The target was a bacterial antibiotic biosynthesis monooxygenase.

Target sequence: MAVRVFIEREIDPGNEIKLHNLLLKLRAKAIQARGYISGQTLRSVDDPNRFLVISTWNSLEEWRNWENDPDRKAIQEEIDKLLRVPSRVSVYVYE

Starting nanobody, numbered sequentially: EVQLVESGGGLVQPGGSLRLSCAASGFTFSNYAMSWVRQAPGKGLEWIGRISTSGNTYYNPSLKSLVTISRDNSKNTLYLQMNSLRAEDTATYYCARGFTMRGGQVDLNAPGTYWGQGTTVTVSS

Every structure and outcome here was predicted by computation, and none was measured at the bench.

## G103K in CDR3

Let's talk about G103K, which was predicted to hurt binding. The binder's Gly103 had only grazed the target's Val89 and Ser90, yet with lysine there the nanobody could not be placed reliably. Such light contacts did not explain the loss; perhaps the loop needed glycine's flexibility.

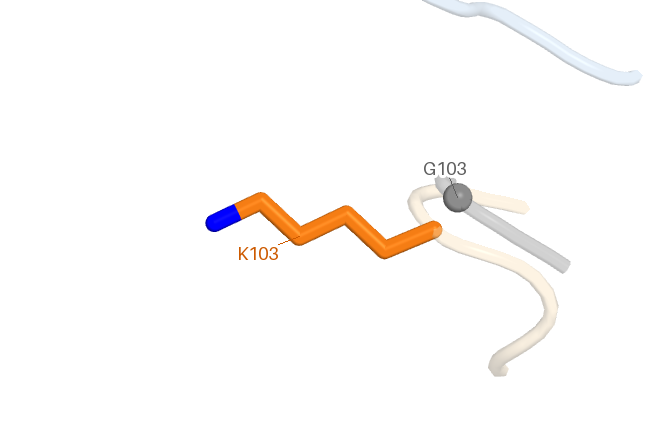
G103K, with no target residue near enough to draw; in the close-ups, old side chains are gray, new ones orange and target residues blue. These views use one predicted model apiece and draw its polar contacts as dashes; only those that persist from model to model count as bonds in the text.

## R102G in CDR3

For R102G, the computed effect on binding was strongly unfavorable. The binder's Arg102 had formed a salt bridge with Glu67, on a target helix. Glycine offered neither the charge nor the reach for that pairing, and no dependable complex emerged.

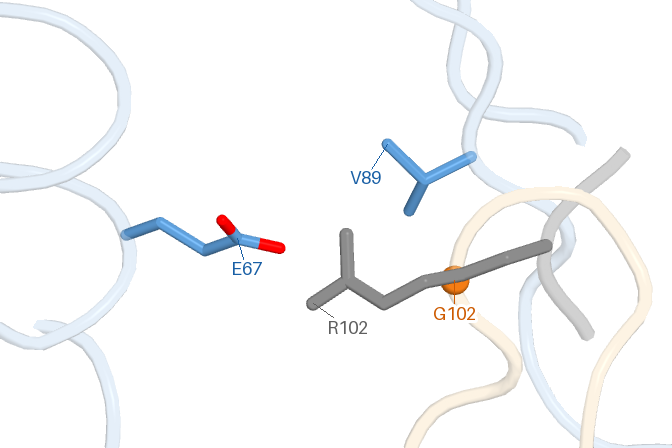
R102G beside the target's Glu67 and Val89.

## R50D in CDR2

So here's the deal with the R50D variant: it was predicted to bind far worse. The binder's Arg50 had made a salt bridge with the target's Asp80, hydrogen-bonded to the backbone of Asp80 and Leu83, and rested against Arg84 and Val85. Aspartate left the pose uncertain, plausibly because it set one negative charge against another and could not donate those hydrogen bonds.

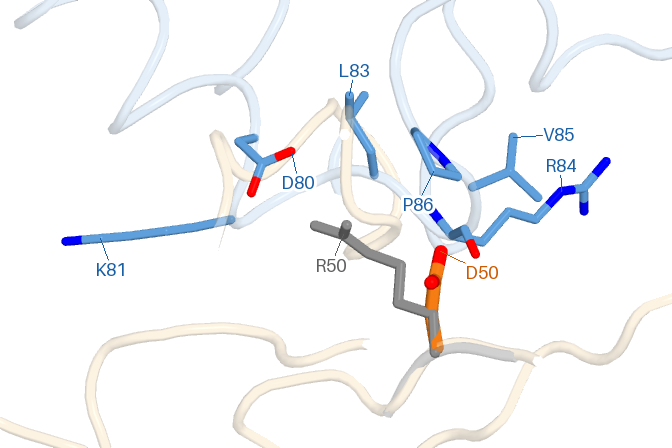
R50D overlaid on the working design's pose, near the target's Asp80, Leu83 and Arg84.

## R102P in CDR3

The R102P substitution severely compromised predicted affinity. Like glycine, proline could not replace the salt bridge to the target's Glu67, and no convincing pose was found. Since a flexible residue and a rigid one both fared badly, the missing arginine side chain was the likely common cause.

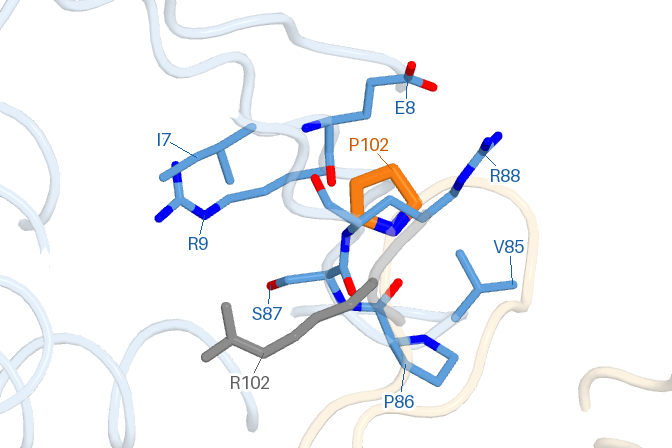
R102P overlaid on the working design's pose, with target residues including Glu8, Pro86 and Arg88.

## Y58R in CDR2

Let's turn to Y58R, which hurt modelled binding badly. The binder's Tyr58 had hydrogen-bonded to the target's Asp12 and lain against both Asp12 and Arg84. Arginine might seem a natural partner for aspartate, but it gave no trustworthy pose. Losing the ring probably mattered, and Arg84 may have repelled the new charge.

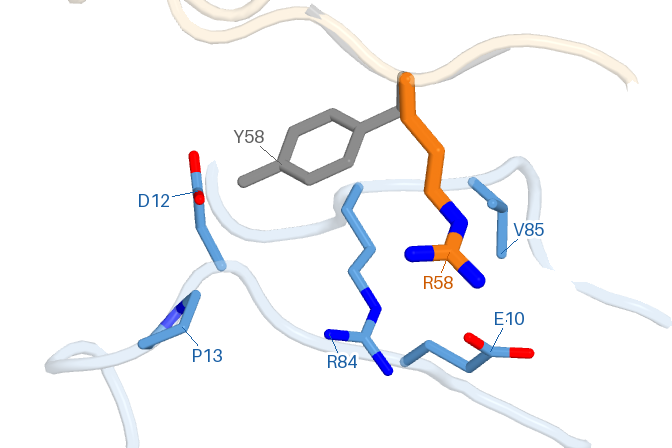
Y58R overlaid on the working design's pose, near the target's Asp12, Pro13 and Arg84.

## R97N in CDR3

Next came R97N, with an unfavorable predicted effect on binding. The binder's Arg97 had formed a salt bridge with Glu77, on a helical part of the target. Asparagine, shorter and neutral, presumably could not supply that attraction, and the nanobody's placement became uncertain.

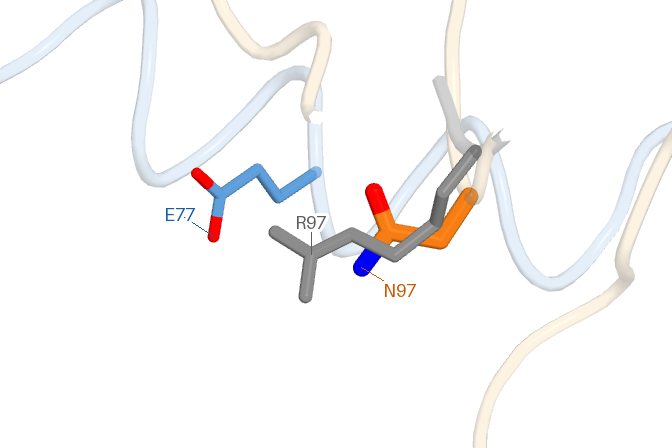
R97N and the target's Glu77.

## R50W in CDR2

As for the R50W variant, it was expected to bind far worse. Tryptophan offered bulk, but no positive charge for the target's Asp80 and little of arginine's capacity to hydrogen-bond with the nearby backbone. No reliable pose resulted, suggesting that filling the space was not enough.

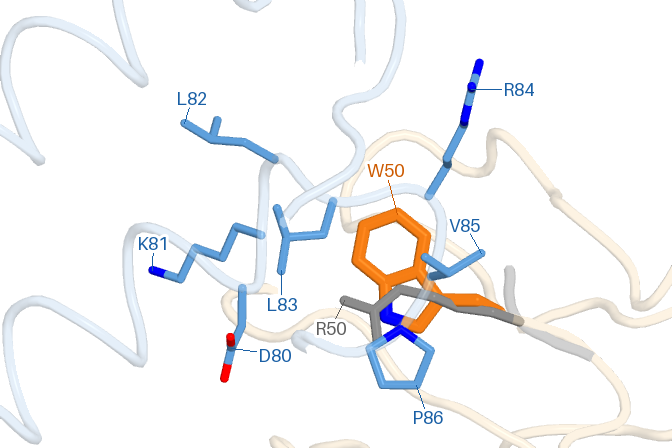
R50W beside the target stretch from Asp80 to Pro86.

## S52A in CDR2

The S52A substitution boosted predicted affinity, and this variant replaced the start as the working design. The binder's Ser52 had scarcely reached the target's Asp12. Alanine settled against it, and the binder's Ser54 gained a hydrogen bond to the same aspartate. Removing one hydroxyl may have let a better placed neighbor engage.

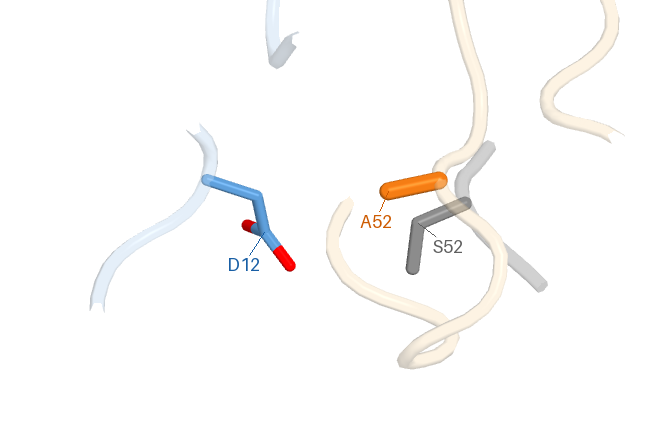
S52A and the target's Asp12.

## N31D in CDR1

Now let's talk about N31D, which helped predicted binding and joined S52A in the working design. Binder residue 31 only brushed the target's Lys81, both before and after, so direct contacts did not explain the gain. Longer-range attraction between aspartate and lysine was one possibility.

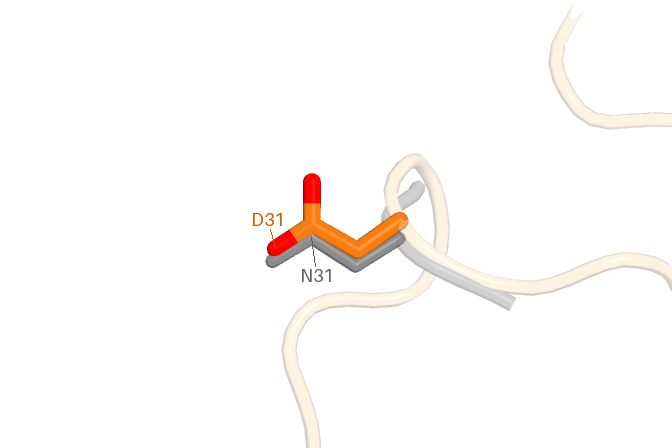
N31D, with no target residue close enough to be shown.

## R50E in CDR2

With R50E, the computed effect was highly unfavorable for binding. In the working design, Arg50 held the target's Asp80 through both a salt bridge and a bond to its backbone. Glutamate yielded no credible complex. Although longer than aspartate, it probably brought the same mismatch of charge.

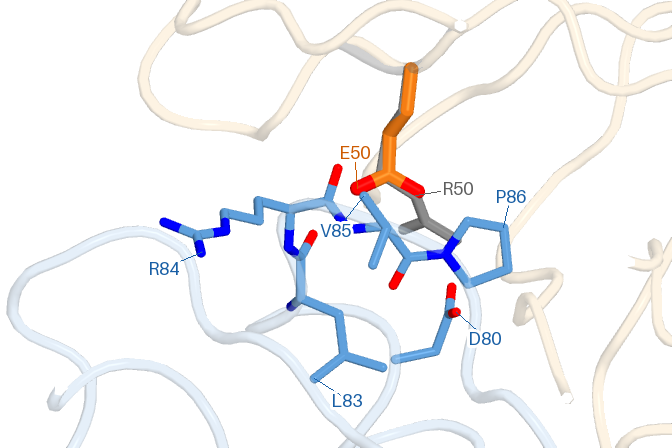
R50E overlaid on the working design's pose, near the target's Asp80, Arg84 and Val85.

## Y58N in CDR2

Here's the story with the Y58N variant: it was predicted to bind far worse. Asparagine still leaned on the target's Arg84 but gave up tyrosine's hydrogen bond and packing with Asp12. The binder's Ser54 also lost its bond to Asp12, and its Tyr32 lost hold of the target's Glu77. A short polar side chain apparently could not span the site as tyrosine had.

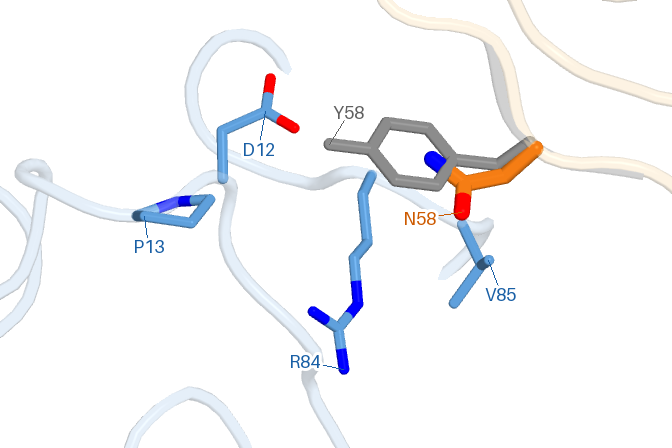
Y58N among the target's Asp12, Pro13, Arg84 and Val85.

## Y58G in CDR2

The Y58G substitution sharply reduced expected affinity. Glycine left no side chain to meet the target's Asp12 or Arg84, and the pose was unresolved. Together with arginine and asparagine, it suggested that this position depended on tyrosine's combination of a broad ring and a hydrogen-bonding tip.

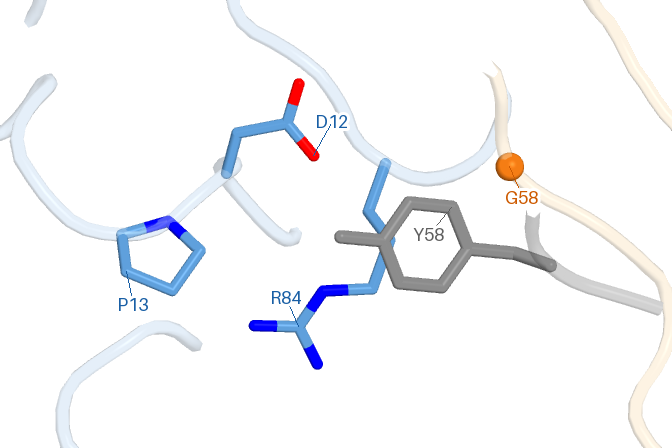
Y58G with the target's Asp12, Pro13 and Arg84.

## G98Y in CDR3

Let's look at G98Y, which hurt modelled binding. The binder's Gly98 had made only glancing contact with the target's Asp80, whereas tyrosine pressed against Gln76 and Asp80. However, the binder's Tyr32 lost its hydrogen bond and packing with the target's Glu77, and its Thr100 came away from the target's Val89. The ring seemed to gain contacts at its neighbors' expense.

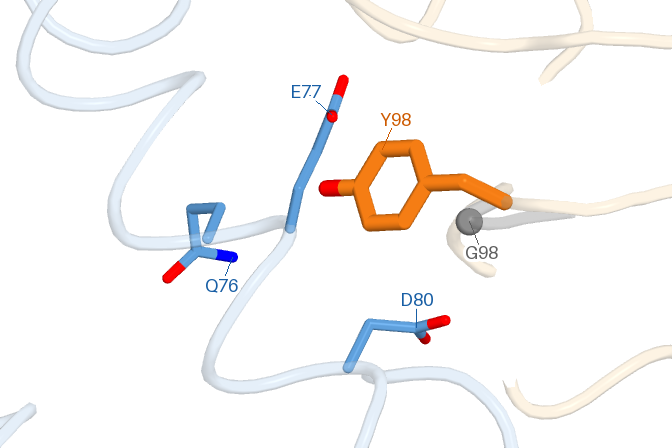
G98Y beside the target's Gln76, Glu77 and Asp80.

## F99G in CDR3

For F99G, the predicted effect on binding was strongly favorable, and the substitution entered the working design. The binder's Phe99 had rested on the target's Pro86, while glycine merely skimmed Asp80, Pro86 and Ser87. The binder's Arg50 now packed against Pro86, although its Gly103 lost a backbone hydrogen bond to the target's Val89. That exchange hardly accounted for so large a gain; removing the ring may have relieved crowding or freed the loop.

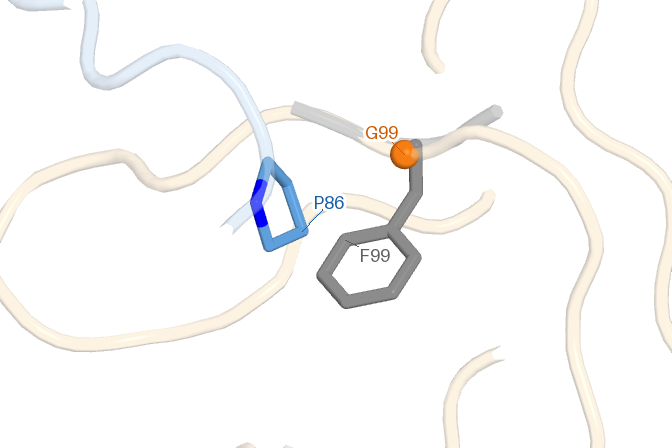
F99G and the target's Pro86.

## S35R in CDR1

So here's the deal with the S35R variant: it was computed to bind worse. The binder's Ser35 had lightly touched the target's Pro86; arginine packed there and hydrogen-bonded to the backbone of Arg84. The binder's Tyr58 also gained contact with the target's Val85. But the binder's Arg50 let go of Asp80 and Val85, forming a salt bridge with the target's Asp12 instead. The new arginine had probably displaced it from a more valuable role.

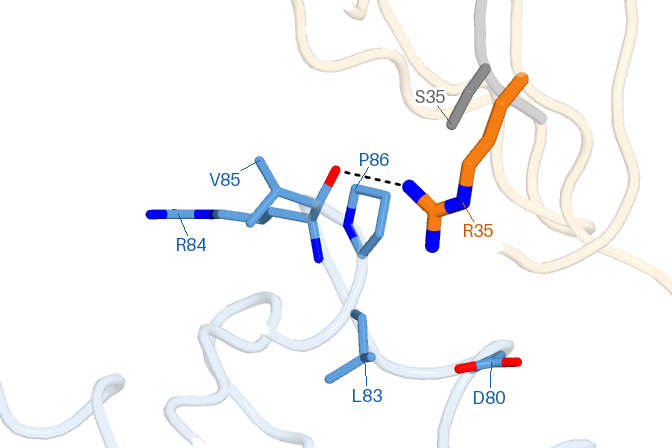
S35R near the target's Asp80, Arg84, Val85 and Pro86.

## R50K in CDR2

The R50K substitution greatly compromised predicted affinity. Lysine kept the hydrogen bonds to the target backbone at Asp80 and Leu83, and lay against Leu83, Arg84 and Val85. It lost the Asp80 salt bridge and the Pro86 contact. Positive charge alone therefore seemed insufficient, and every replacement tried here pointed to a need for arginine's reach and flat, forked guanidinium group.

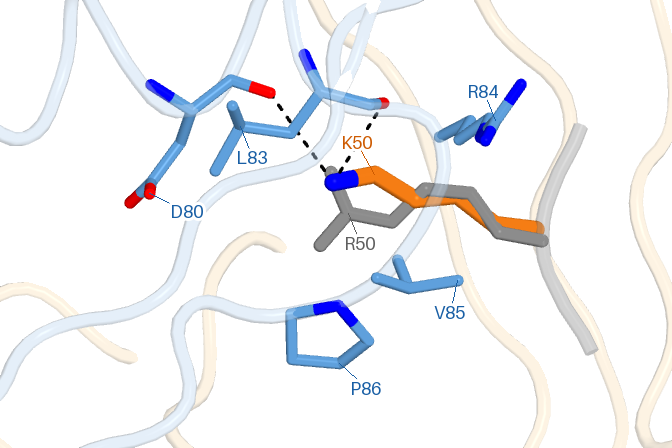
R50K with the target's Asp80 and Leu83 through Pro86.

## M101I in CDR3

Let's consider M101I, which left predicted binding about the same and was not carried forward. Like the binder's Met101, isoleucine nestled against the target's Pro86 and Arg88 and made backbone-to-backbone hydrogen bonds with Ser87 and Val89. Those bonds required no particular side chain, which likely explained why another hydrophobic residue served.

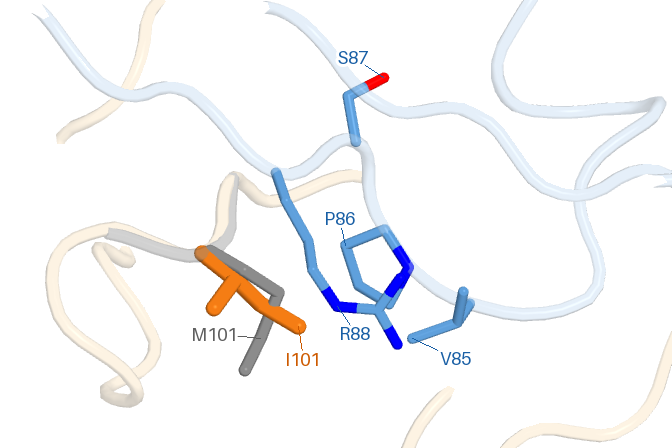
M101I alongside the target's Val85 through Arg88.

## A52N in CDR2

With A52N, the modelled effect on binding was unfavorable. Asparagine traded alanine's packing against the target's Asp12 for a hydrogen bond to it. Meanwhile, the binder's Ser54 lost its own bond to Asp12, and its Arg50 lost contact with the target's Arg84 and Pro86. Alanine thus outperformed both serine and asparagine, perhaps because a small nonpolar group left its neighbors best positioned.

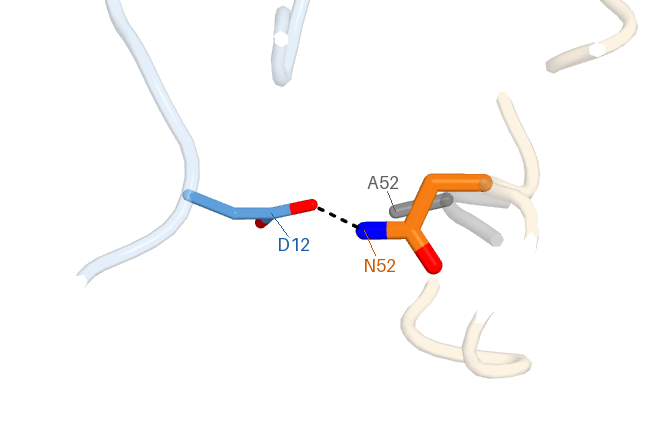
A52N and the target's Asp12.

## The resulting design

The best design overall carried N31D, S52A and F99G. It was predicted to bind far better than the start, and its interface was modelled with confidence.

Final sequence: EVQLVESGGGLVQPGGSLRLSCAASGFTFSDYAMSWVRQAPGKGLEWIGRIATSGNTYYNPSLKSLVTISRDNSKNTLYLQMNSLRAEDTATYYCARGGTMRGGQVDLNAPGTYWGQGTTVTVSS

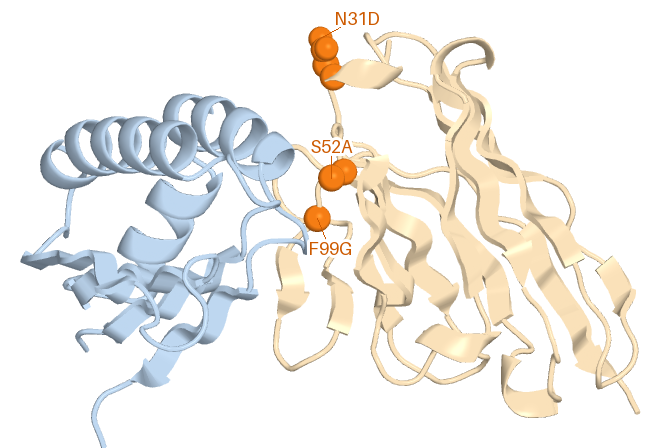
The whole final complex, with the target pale blue, the binder pale orange and the side chains that differ from the start as orange spheres.

So what did this target want from a binder? The predictions favored arginines facing its acidic helical residues: binder Arg50 with Asp80, Arg102 with Glu67 and, with a smaller penalty for its loss, Arg97 with Glu77. Around the target's Asp12, they favored a tyrosine at binder position 58 and a small alanine at 52, with the binder's Ser54 and Asn56 adding hydrogen bonds.

In CDR3, they preferred glycine at 98, 99 and 103 over the larger residues tried, and accepted methionine or isoleucine at 101, where the backbone paired with the target's Ser87 and Val89. In CDR1, they preferred aspartate at 31, near the target's Lys81. The binder's Tyr32, Trp47, Thr100 and Pro111 also lined the interface, though none was varied.

The predictions argued against replacing Tyr58 or the salt-bridging arginines, even with lysine at 50, and against larger side chains at 35, 52 or 98 that made new contacts while disturbing existing ones.